Q: The target is Virion associated protein, with this sequence: MLGIFMKRPVDQLDYDIDFSRWLADGDTIASATAAVQPPESMVSAAEVITQPETVKVWLVDGVSGKTASIIVTATTAQRRVKQVEFQLRVRD

The starting antibody Fv, numbered sequentially along each chain, is: VH: EVQLVQSGAEVKKPGESLKISCKGSGYNFTGSYIGWVRQMPGKGLEWMGDIDIEDSDAYYSEKFKVQVTISADKSISTAYLQWSSLKASDTAMYYCARYSQMGSFRFDYWGQGTLVTVSS VL: DIVMTQTPLSLSVTPGQPASISCRSSQSLELWNGKSNLHWYLQKPGQSPQLLIYEASNRFEGVPDRFSGSGSGTDFTLKISRVEAEDVGVYYCMQALDDPETFGQGTKVEIK

This is the structural model for those sequences.
Amino acid sequence: MLGIFMKRPVDQLDYDIDFSRWLADGDTIASATAAVQPPESMVSAAEVITQPETVKVWLVDGVSGKTASIIVTATTAQRRVKQVEFQLRVRD
Amino acid sequence: EVQLVQSGAEVKKPGESLKISCKGSGYNFTGSYIGWVRQMPGKGLEWMGDIDIEDSDAYYSEKFKVQVTISADKSISTAYLQWSSLKASDTAMYYCARYSQMGSFRFDYWGQGTLVTVSS
Amino acid sequence: DIVMTQTPLSLSVTPGQPASISCRSSQSLELWNGKSNLHWYLQKPGQSPQLLIYEASNRFEGVPDRFSGSGSGTDFTLKISRVEAEDVGVYYCMQALDDPETFGQGTKVEIK
């Protein structure tokens, strides 16, 4: 996964994070959260959807010209936790 | 190894058109973003804009928005910067640079530059 | 636009002596957790810029360890512990947090 992306303020787009290479055998994702920083970007994580080896984050809104960090924290059924981050530049 | 190779120096007259190129190799060019940076003689660096190679979606600094066109041809791993009508004030060194594919927005590899001279 | 201000604009250094360059931004460049979208470039005479330091303090691959970066928020510093002849050129800080991305004015480093 590339560490930088771009979107328009009106776009509502999904971003998939693949945890399969990090997961232990027989382990699966039980839950996940997404935080967006800094608040000045006005980007929001509208929905976080978990699947056994992936997390999908829907990103909406944002102020043109601003950059956000999207911080995704996954917790597995075996209680392991992994955090990943990517950056998003909003452009009209 | 990552390389960005730009087209050669140009000597032009005001009113002429020009298209300069930046060819990438040694990495997944199509999955990258390429920026353009101007350096006027004896001056510092100015960001002009950039392009998502995959979909040819260009974004411009407001200062340069109506002066230049940024485009790409992903089939030959090349980005372009072009003017429809050059002015003497367009005399400068022009660099292409690749955004890092990981972490934060930053230029990690640069082309060698293309000197554009516009004089009557 | 975020204004980047470098000091000094020119620096003449005896070989083997340290050098320090300051960069100040008009707004915080921090996204979260201390991470700043502030980068340093060196343009050697007759060459294109090259990346030295990214995210304020990380050396890019191949950059000698005599180069170090520090700072957060709005105030950043590039240090060269012992200046060598190959270090001459113009040093630029750059913010890549907001459009338009902006550079400092540059600091010319010369050997005397």

A: All the structures and changes in binding discussed here come from prediction, not measurement.

Q: The first design puts leucine in place of heavy Met102, which grazes target Gly3, and tryptophan in place of light Asn37, which hydrogen-bonds to target Gln87. How does it fare?

A: It ranks better than the start and becomes the reference, the design that further edits build on and are compared with. Heavy Leu102 only brushes target Leu2, while light Trp37 lies against target Ile4, Thr67 and Gln87. Heavy Phe105 gives up those last two and reaches target Met6. The broad tryptophan ring may fill space that asparagine leaves open, though neither edit is tested alone.

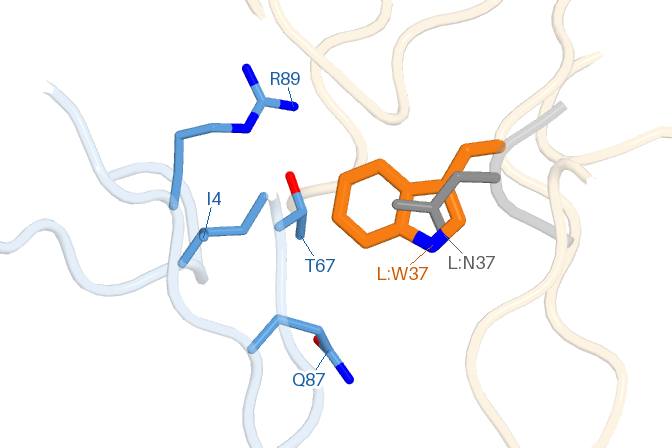
Tryptophan in place of light Asn37, with the old side chain gray, the new one orange, and target Ile4, Thr67, Gln87 and Arg89 blue. The close-ups each come from a single predicted structure, whose polar contacts are dashed; a bond that most other predictions lack is treated as absent in the text.

Q: Light Leu97 rests against target Thr67 and makes backbone hydrogen bonds to it and to target Arg89. What about valine in its place?

A: That ranks worse, so leucine stays. Valine only skims target Gly65, Thr67 and Arg89, without those bonds. Its shorter side chain, branched near the backbone, may seat the loop less well.

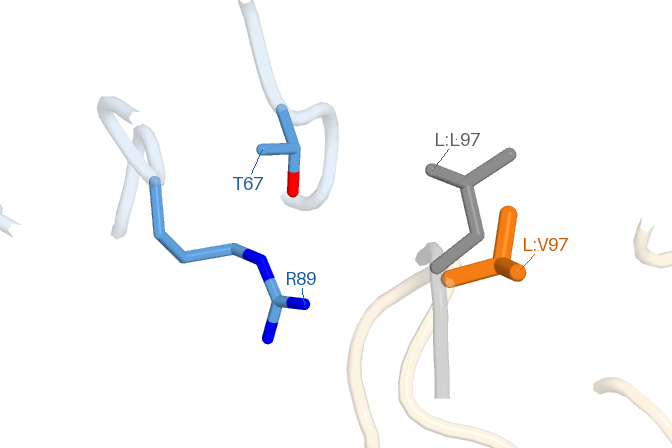
Valine in place of light Leu97, beside target Thr67 and Arg89.

Q: And tyrosine in place of light Glu101, which forms a salt bridge with target Arg89?

A: This is expected to hurt badly. No reliable binding arrangement emerges, so the new contacts are unknown. Replacing an arginine's negative partner with a bulky neutral ring is a plausible cause.

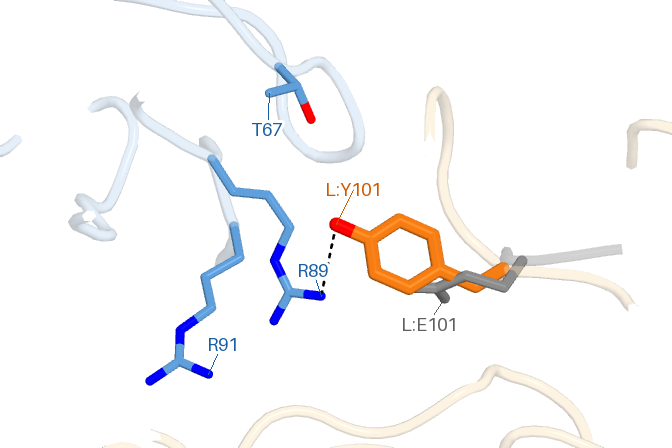
Tyrosine in place of light Glu101, with target Thr67, Arg89 and Arg91.

Q: Heavy Ser100 has only a glancing contact with target Leu2. What does threonine do in its place?

A: The design ranks worse. Threonine finds no lasting target contact, and light Asp99 stops packing against target Arg89. The added methyl group may disturb the loop, but the contacts offer no clear explanation.

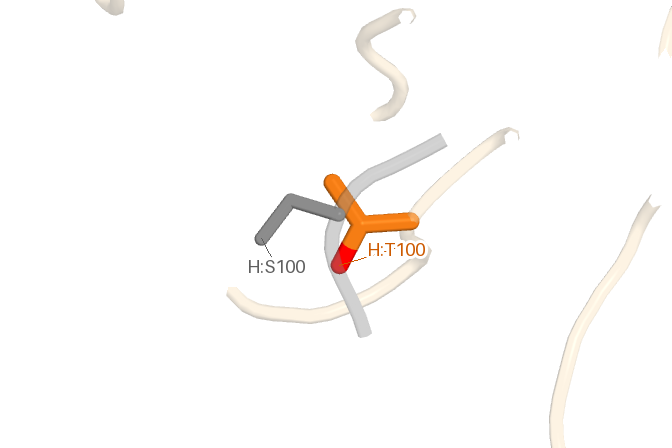
Threonine in place of heavy Ser100, with no target residue near enough to draw.

Q: Heavy Phe105 touches target Leu2, Ile4, Met6 and Arg89, and light Glu101 pairs with that arginine. What happens with leucine in place of heavy Phe105 and threonine in place of light Glu101?

A: Together they are expected to hurt. Leucine keeps only target Ile4, and threonine has no stable partner on the target. Packing and a salt bridge disappear at once, so this design alone cannot say which matters.

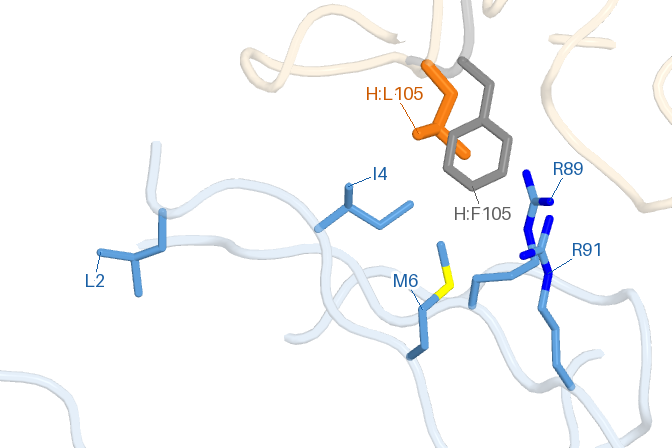
Leucine in place of heavy Phe105, with target Leu2, Ile4, Met6, Arg89 and Arg91.

Q: Heavy Tyr59 contacts target Ser64 and Arg91. Light Asp99 bonds backbone to backbone with target Gly65 and forms salt bridges with target Arg89 and Arg91. What about aspartate in place of heavy Tyr59 and tyrosine in place of light Asp99?

A: The pair ranks far worse, and the antibody shifts on the target. Heavy Asp59 touches target Arg91 and Asp92. Light Tyr99 holds on to target Gly65 but makes neither salt bridge. Losing those charge pairs probably costs something, although the heavy edit may share the blame.

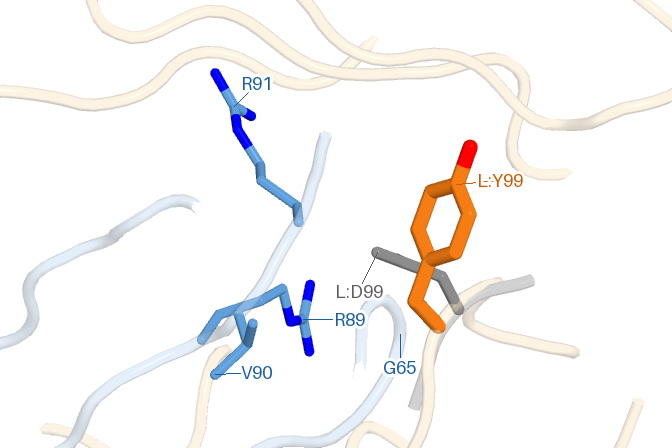
Tyrosine in place of light Asp99, with target Gly65, Arg89, Val90 and Arg91.

Q: Light Leu31 sits loosely by target Pro38, Thr67 and Ser69. How does asparagine do in its place?

A: It ranks far worse, with no dependable placement of the antibody. Despite its faint contacts, leucine may provide nonpolar cover or loop support that a polar amide cannot.

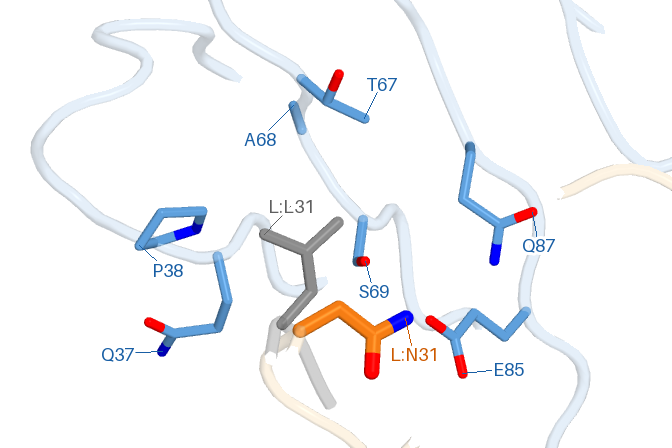
Asparagine in place of light Leu31, with target residues including Pro38, Thr67 and Ser69.

Q: What about tryptophan in place of heavy Ser100, the serine that grazes target Leu2?

A: The edit is expected to hurt. Even this large ring gains no steady hold on the target, and light Asp99 again loses its packing against target Arg89. Since threonine also ranks worse, the loop may need a small residue here.

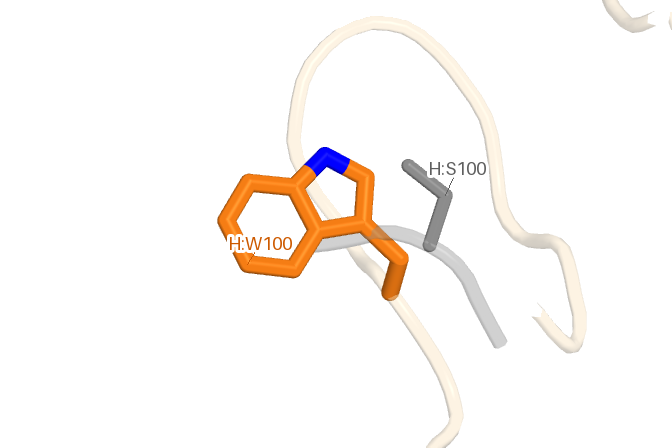
Tryptophan in place of heavy Ser100, with no target residue close enough to show.

Q: Heavy Gln101 lightly touches target Met1, Leu2 and Gly3. What comes of isoleucine in its place?

A: It ranks worse. Isoleucine merely brushes target Ile4, and light Asp99 loses its packing against target Arg89. The light chain also gains a hydrogen bond and a salt bridge, so the contacts do not readily explain the result.

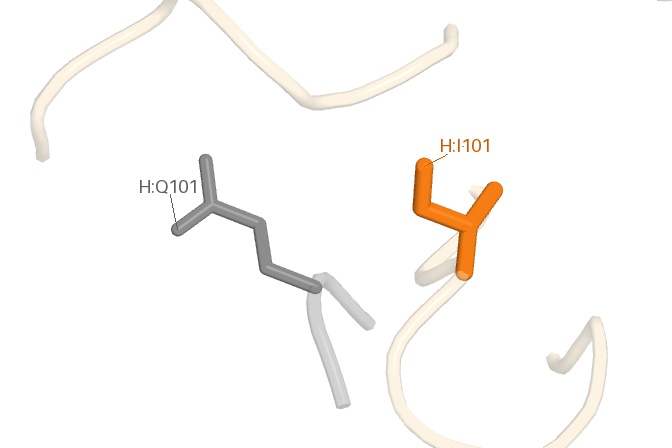
Isoleucine in place of heavy Gln101, with the old binder laid onto the new pose and no target residue near enough to draw.

Q: Suppose histidine goes in place of heavy Phe105, against target Leu2, Ile4, Met6 and Arg89?

A: That is expected to hurt. Histidine keeps target Ile4 and Arg89 but loses the other two. A more polar ring probably suits this largely hydrophobic patch poorly.

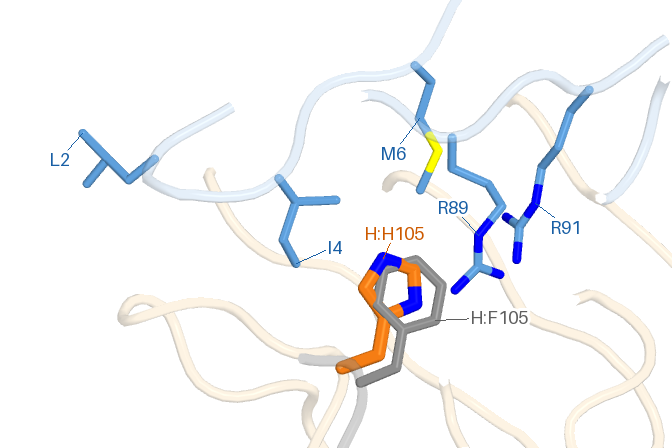
Histidine in place of heavy Phe105, with target Leu2, Ile4, Met6, Arg89 and Arg91.

Q: And leucine in place of heavy Phe105 on that same patch, as the only edit?

A: It ranks about the same, and the reference keeps phenylalanine. Leucine touches only target Ile4, so hydrophobic character seems to matter more here than breadth of contact. This also points to threonine in place of light Glu101 as the costly half of the earlier pair.

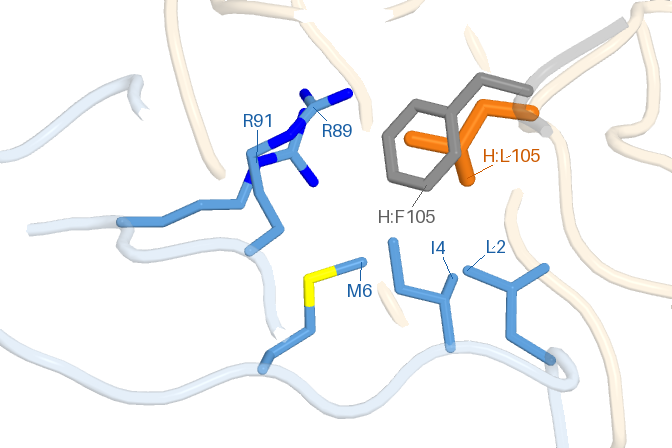
Leucine alone in place of heavy Phe105, with target Leu2, Ile4, Met6, Arg89 and Arg91.

Q: Heavy Asp50 makes a salt bridge with target Arg91. What if tyrosine takes its place?

A: The design ranks far worse, and its binding geometry is too uncertain to describe. As at light Glu101, the likely trouble is losing an acid beside a target arginine, perhaps compounded by crowding from the ring.

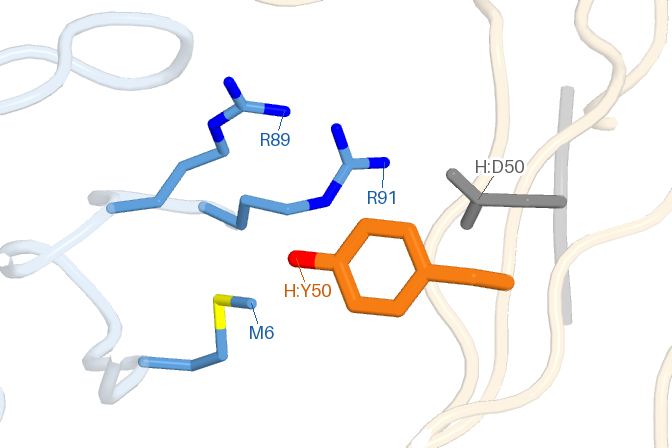
Tyrosine in place of heavy Asp50, with target Met6, Arg89 and Arg91.

Q: What about arginine in place of heavy Tyr99, which lies against target Leu2?

A: It ranks better, and this design becomes the reference. The arginine sits near target Arg91, where like charges should repel, so that contact does not explain the gain. The benefit may be indirect: heavy Trp47 now meets target Arg91, heavy Tyr33 hydrogen-bonds to the backbone of target Ile4, and the backbone of heavy Ala58 bonds to target Arg8.

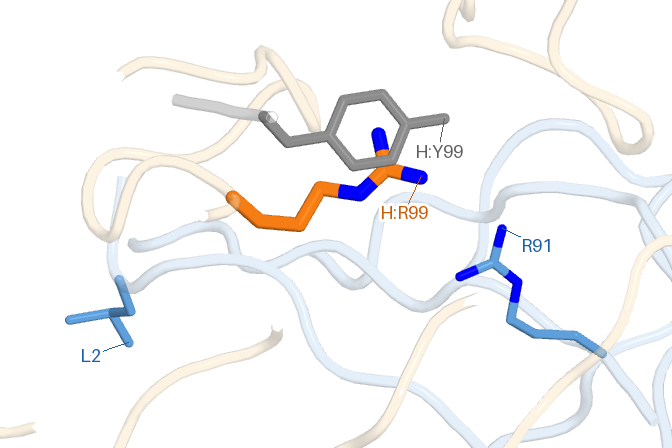
Arginine in place of heavy Tyr99, with target Leu2 and Arg91.

Q: Light Asp98 forms a salt bridge with target Lys66. How does serine fare in its place?

A: The ranking is essentially unchanged, and aspartate stays. Serine loses the bridge and only skims target Gly65 and Arg89. This charge pair appears dispensable, perhaps because water can satisfy the lysine about as well.

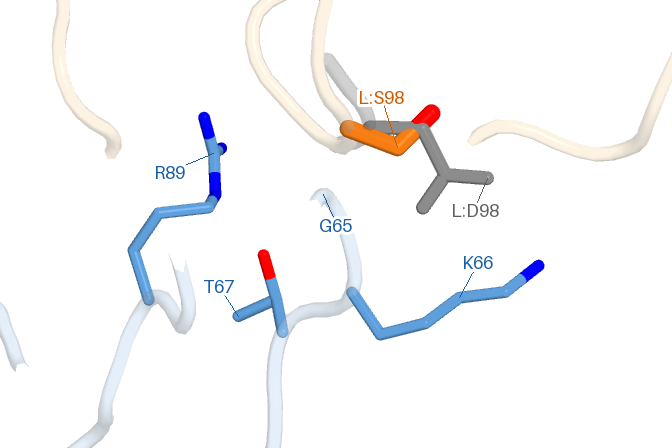
Serine in place of light Asp98, with target Gly65, Lys66, Thr67 and Arg89.

Q: And serine in place of light Asp99, which holds target Gly65 and pairs with target Arg89 and Arg91?

A: This is expected to hurt a great deal. Serine preserves the backbone bond to target Gly65 and hydrogen-bonds to target Arg91, but both salt bridges vanish. A neutral hydrogen bond seems a poor substitute for negative charge between two arginines.

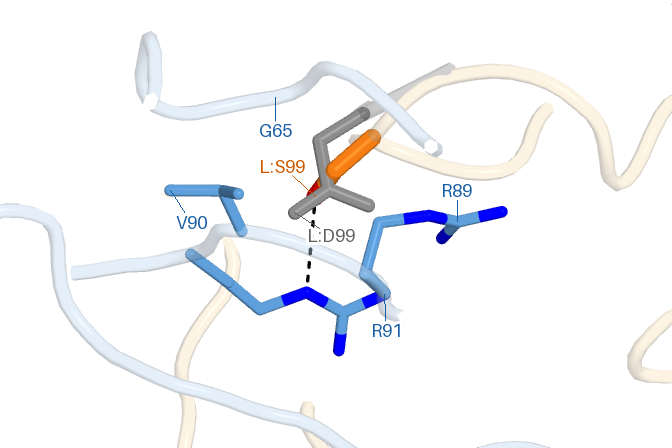
Serine in place of light Asp99, with target Gly65, Arg89, Val90 and Arg91.

Q: What follows from serine in place of heavy Arg99, near target Arg91, together with glycine in place of light Asp99, the partner of both target arginines?

A: That design ranks far worse. Heavy Ser99 makes no lasting target contact, and light Gly99 keeps only the backbone bond to target Gly65. Heavy Asp50 switches from target Arg91 to Arg89. The missing acid fits the other results at light Asp99, though either edit could contribute.

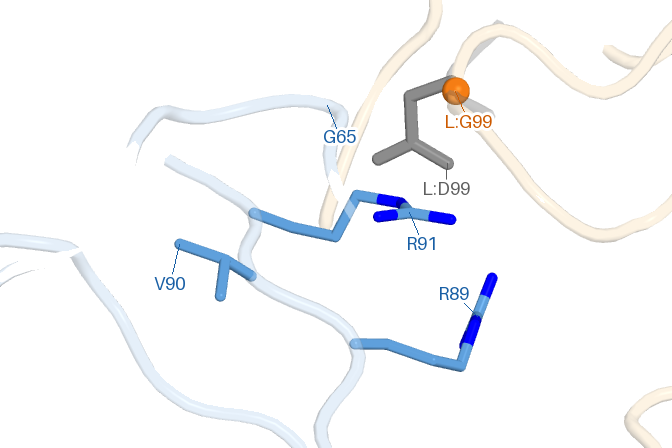
Glycine in place of light Asp99, with target Gly65, Arg89, Val90 and Arg91.

Q: In the current reference, light Leu31 rests on target Pro38 and Thr67. What does phenylalanine do in its place?

A: It is expected to help, and the edit joins the reference. The ring lies across target Thr67, Ala68 and Ser69. Elsewhere, heavy Tyr33, Asp50 and Tyr59 gain contacts with target Met6, while heavy Tyr59 and Tyr60 let go of target Asp92. A broad nonpolar face probably covers the target strand better, which fits the poor showing of asparagine.

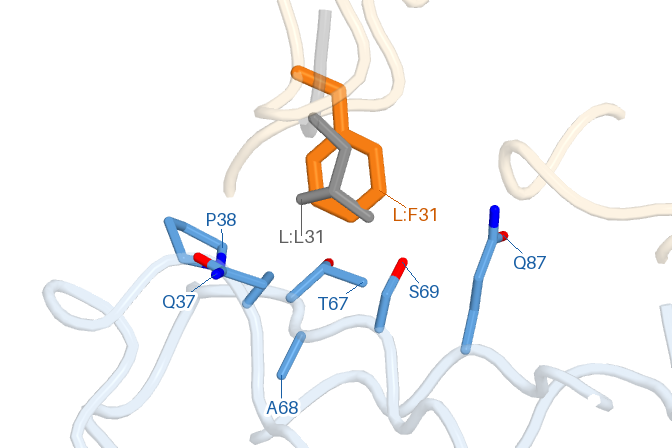
Phenylalanine in place of light Leu31, with target residues including Pro38, Thr67, Ala68 and Ser69.

Q: Heavy Tyr33 covers target Ile4, Phe5 and Met6 and bonds to that methionine's backbone, while heavy Phe105 touches target Ile4, Met6 and Arg89. What about glutamate in place of heavy Tyr33 and isoleucine in place of heavy Phe105?

A: The combination ranks worse and is not kept. Glutamate retains only packing against target Met6, and isoleucine has no steady target contact. Reduced cover of the hydrophobic strand is a likely cause, but the two edits cannot be separated.

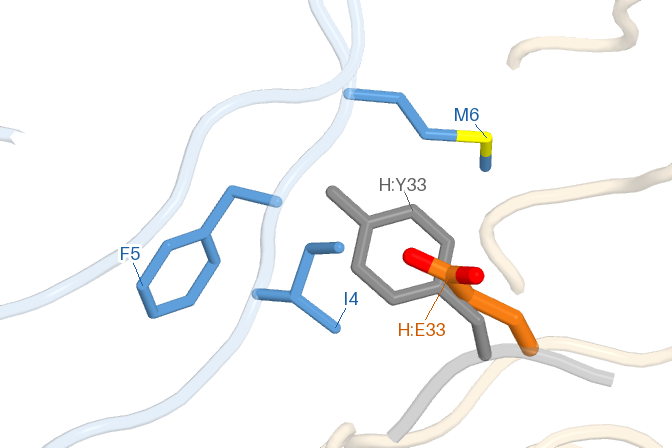
Glutamate in place of heavy Tyr33, with target Ile4, Phe5 and Met6.

Q: Which design ranks best overall?

A: The one carrying heavy Arg99 and Leu102 with light Phe31 and Trp37. It ranks far better than the start, and its interface is predicted with confidence. Its sequence is: VH: EVQLVQSGAEVKKPGESLKISCKGSGYNFTGSYIGWVRQMPGKGLEWMGDIDIEDSDAYYSEKFKVQVTISADKSISTAYLQWSSLKASDTAMYYCARRSQLGSFRFDYWGQGTLVTVSS VL: DIVMTQTPLSLSVTPGQPASISCRSSQSLEFWNGKSWLHWYLQKPGQSPQLLIYEASNRFEGVPDRFSGSGSGTDFTLKISRVEAEDVGVYYCMQALDDPETFGQGTKVEIK

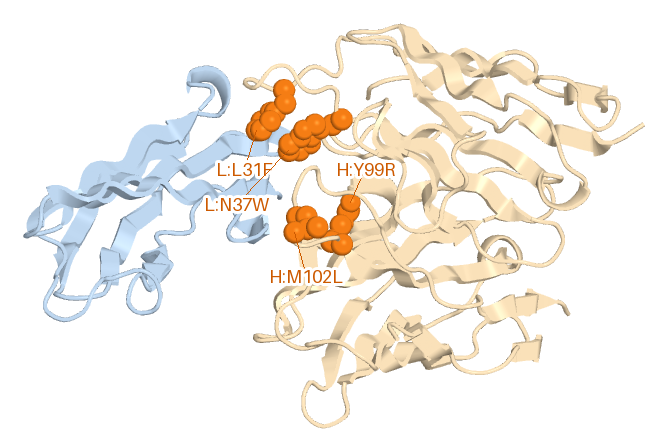
The whole final complex, with the target pale blue, the binder pale orange and the side chains that differ from the start as orange spheres.

Q: What does this target want from a binder?

A: Above all, the predictions favor acids facing target Arg89 and Arg91, supplied by heavy Asp50, light Asp99 and light Glu101. Every design that removes one ranks worse, usually far worse, whereas the bridge from light Asp98 to target Lys66 appears optional.

They also favor nonpolar cover over two patches. Heavy Tyr33 and Phe105 lie over target Ile4 and Met6, with leucine an acceptable substitute for the phenylalanine. The aromatic rings of light Phe31, Trp32 and Trp37 cover the region around target Thr67, Ser69, Ile71 and Gln87, although light Trp37 is only assessed together with heavy Leu102. Arginine is favored at heavy position 99, possibly through its effect on other contacts.

The predictions argue against neutralizing the three key acids, putting polar side chains at light position 31 or heavy position 105, and enlarging heavy Ser100. They also prefer light Leu97 to valine and heavy Gln101 to isoleucine, which suggests preserving the shape of the loops along with their direct contacts.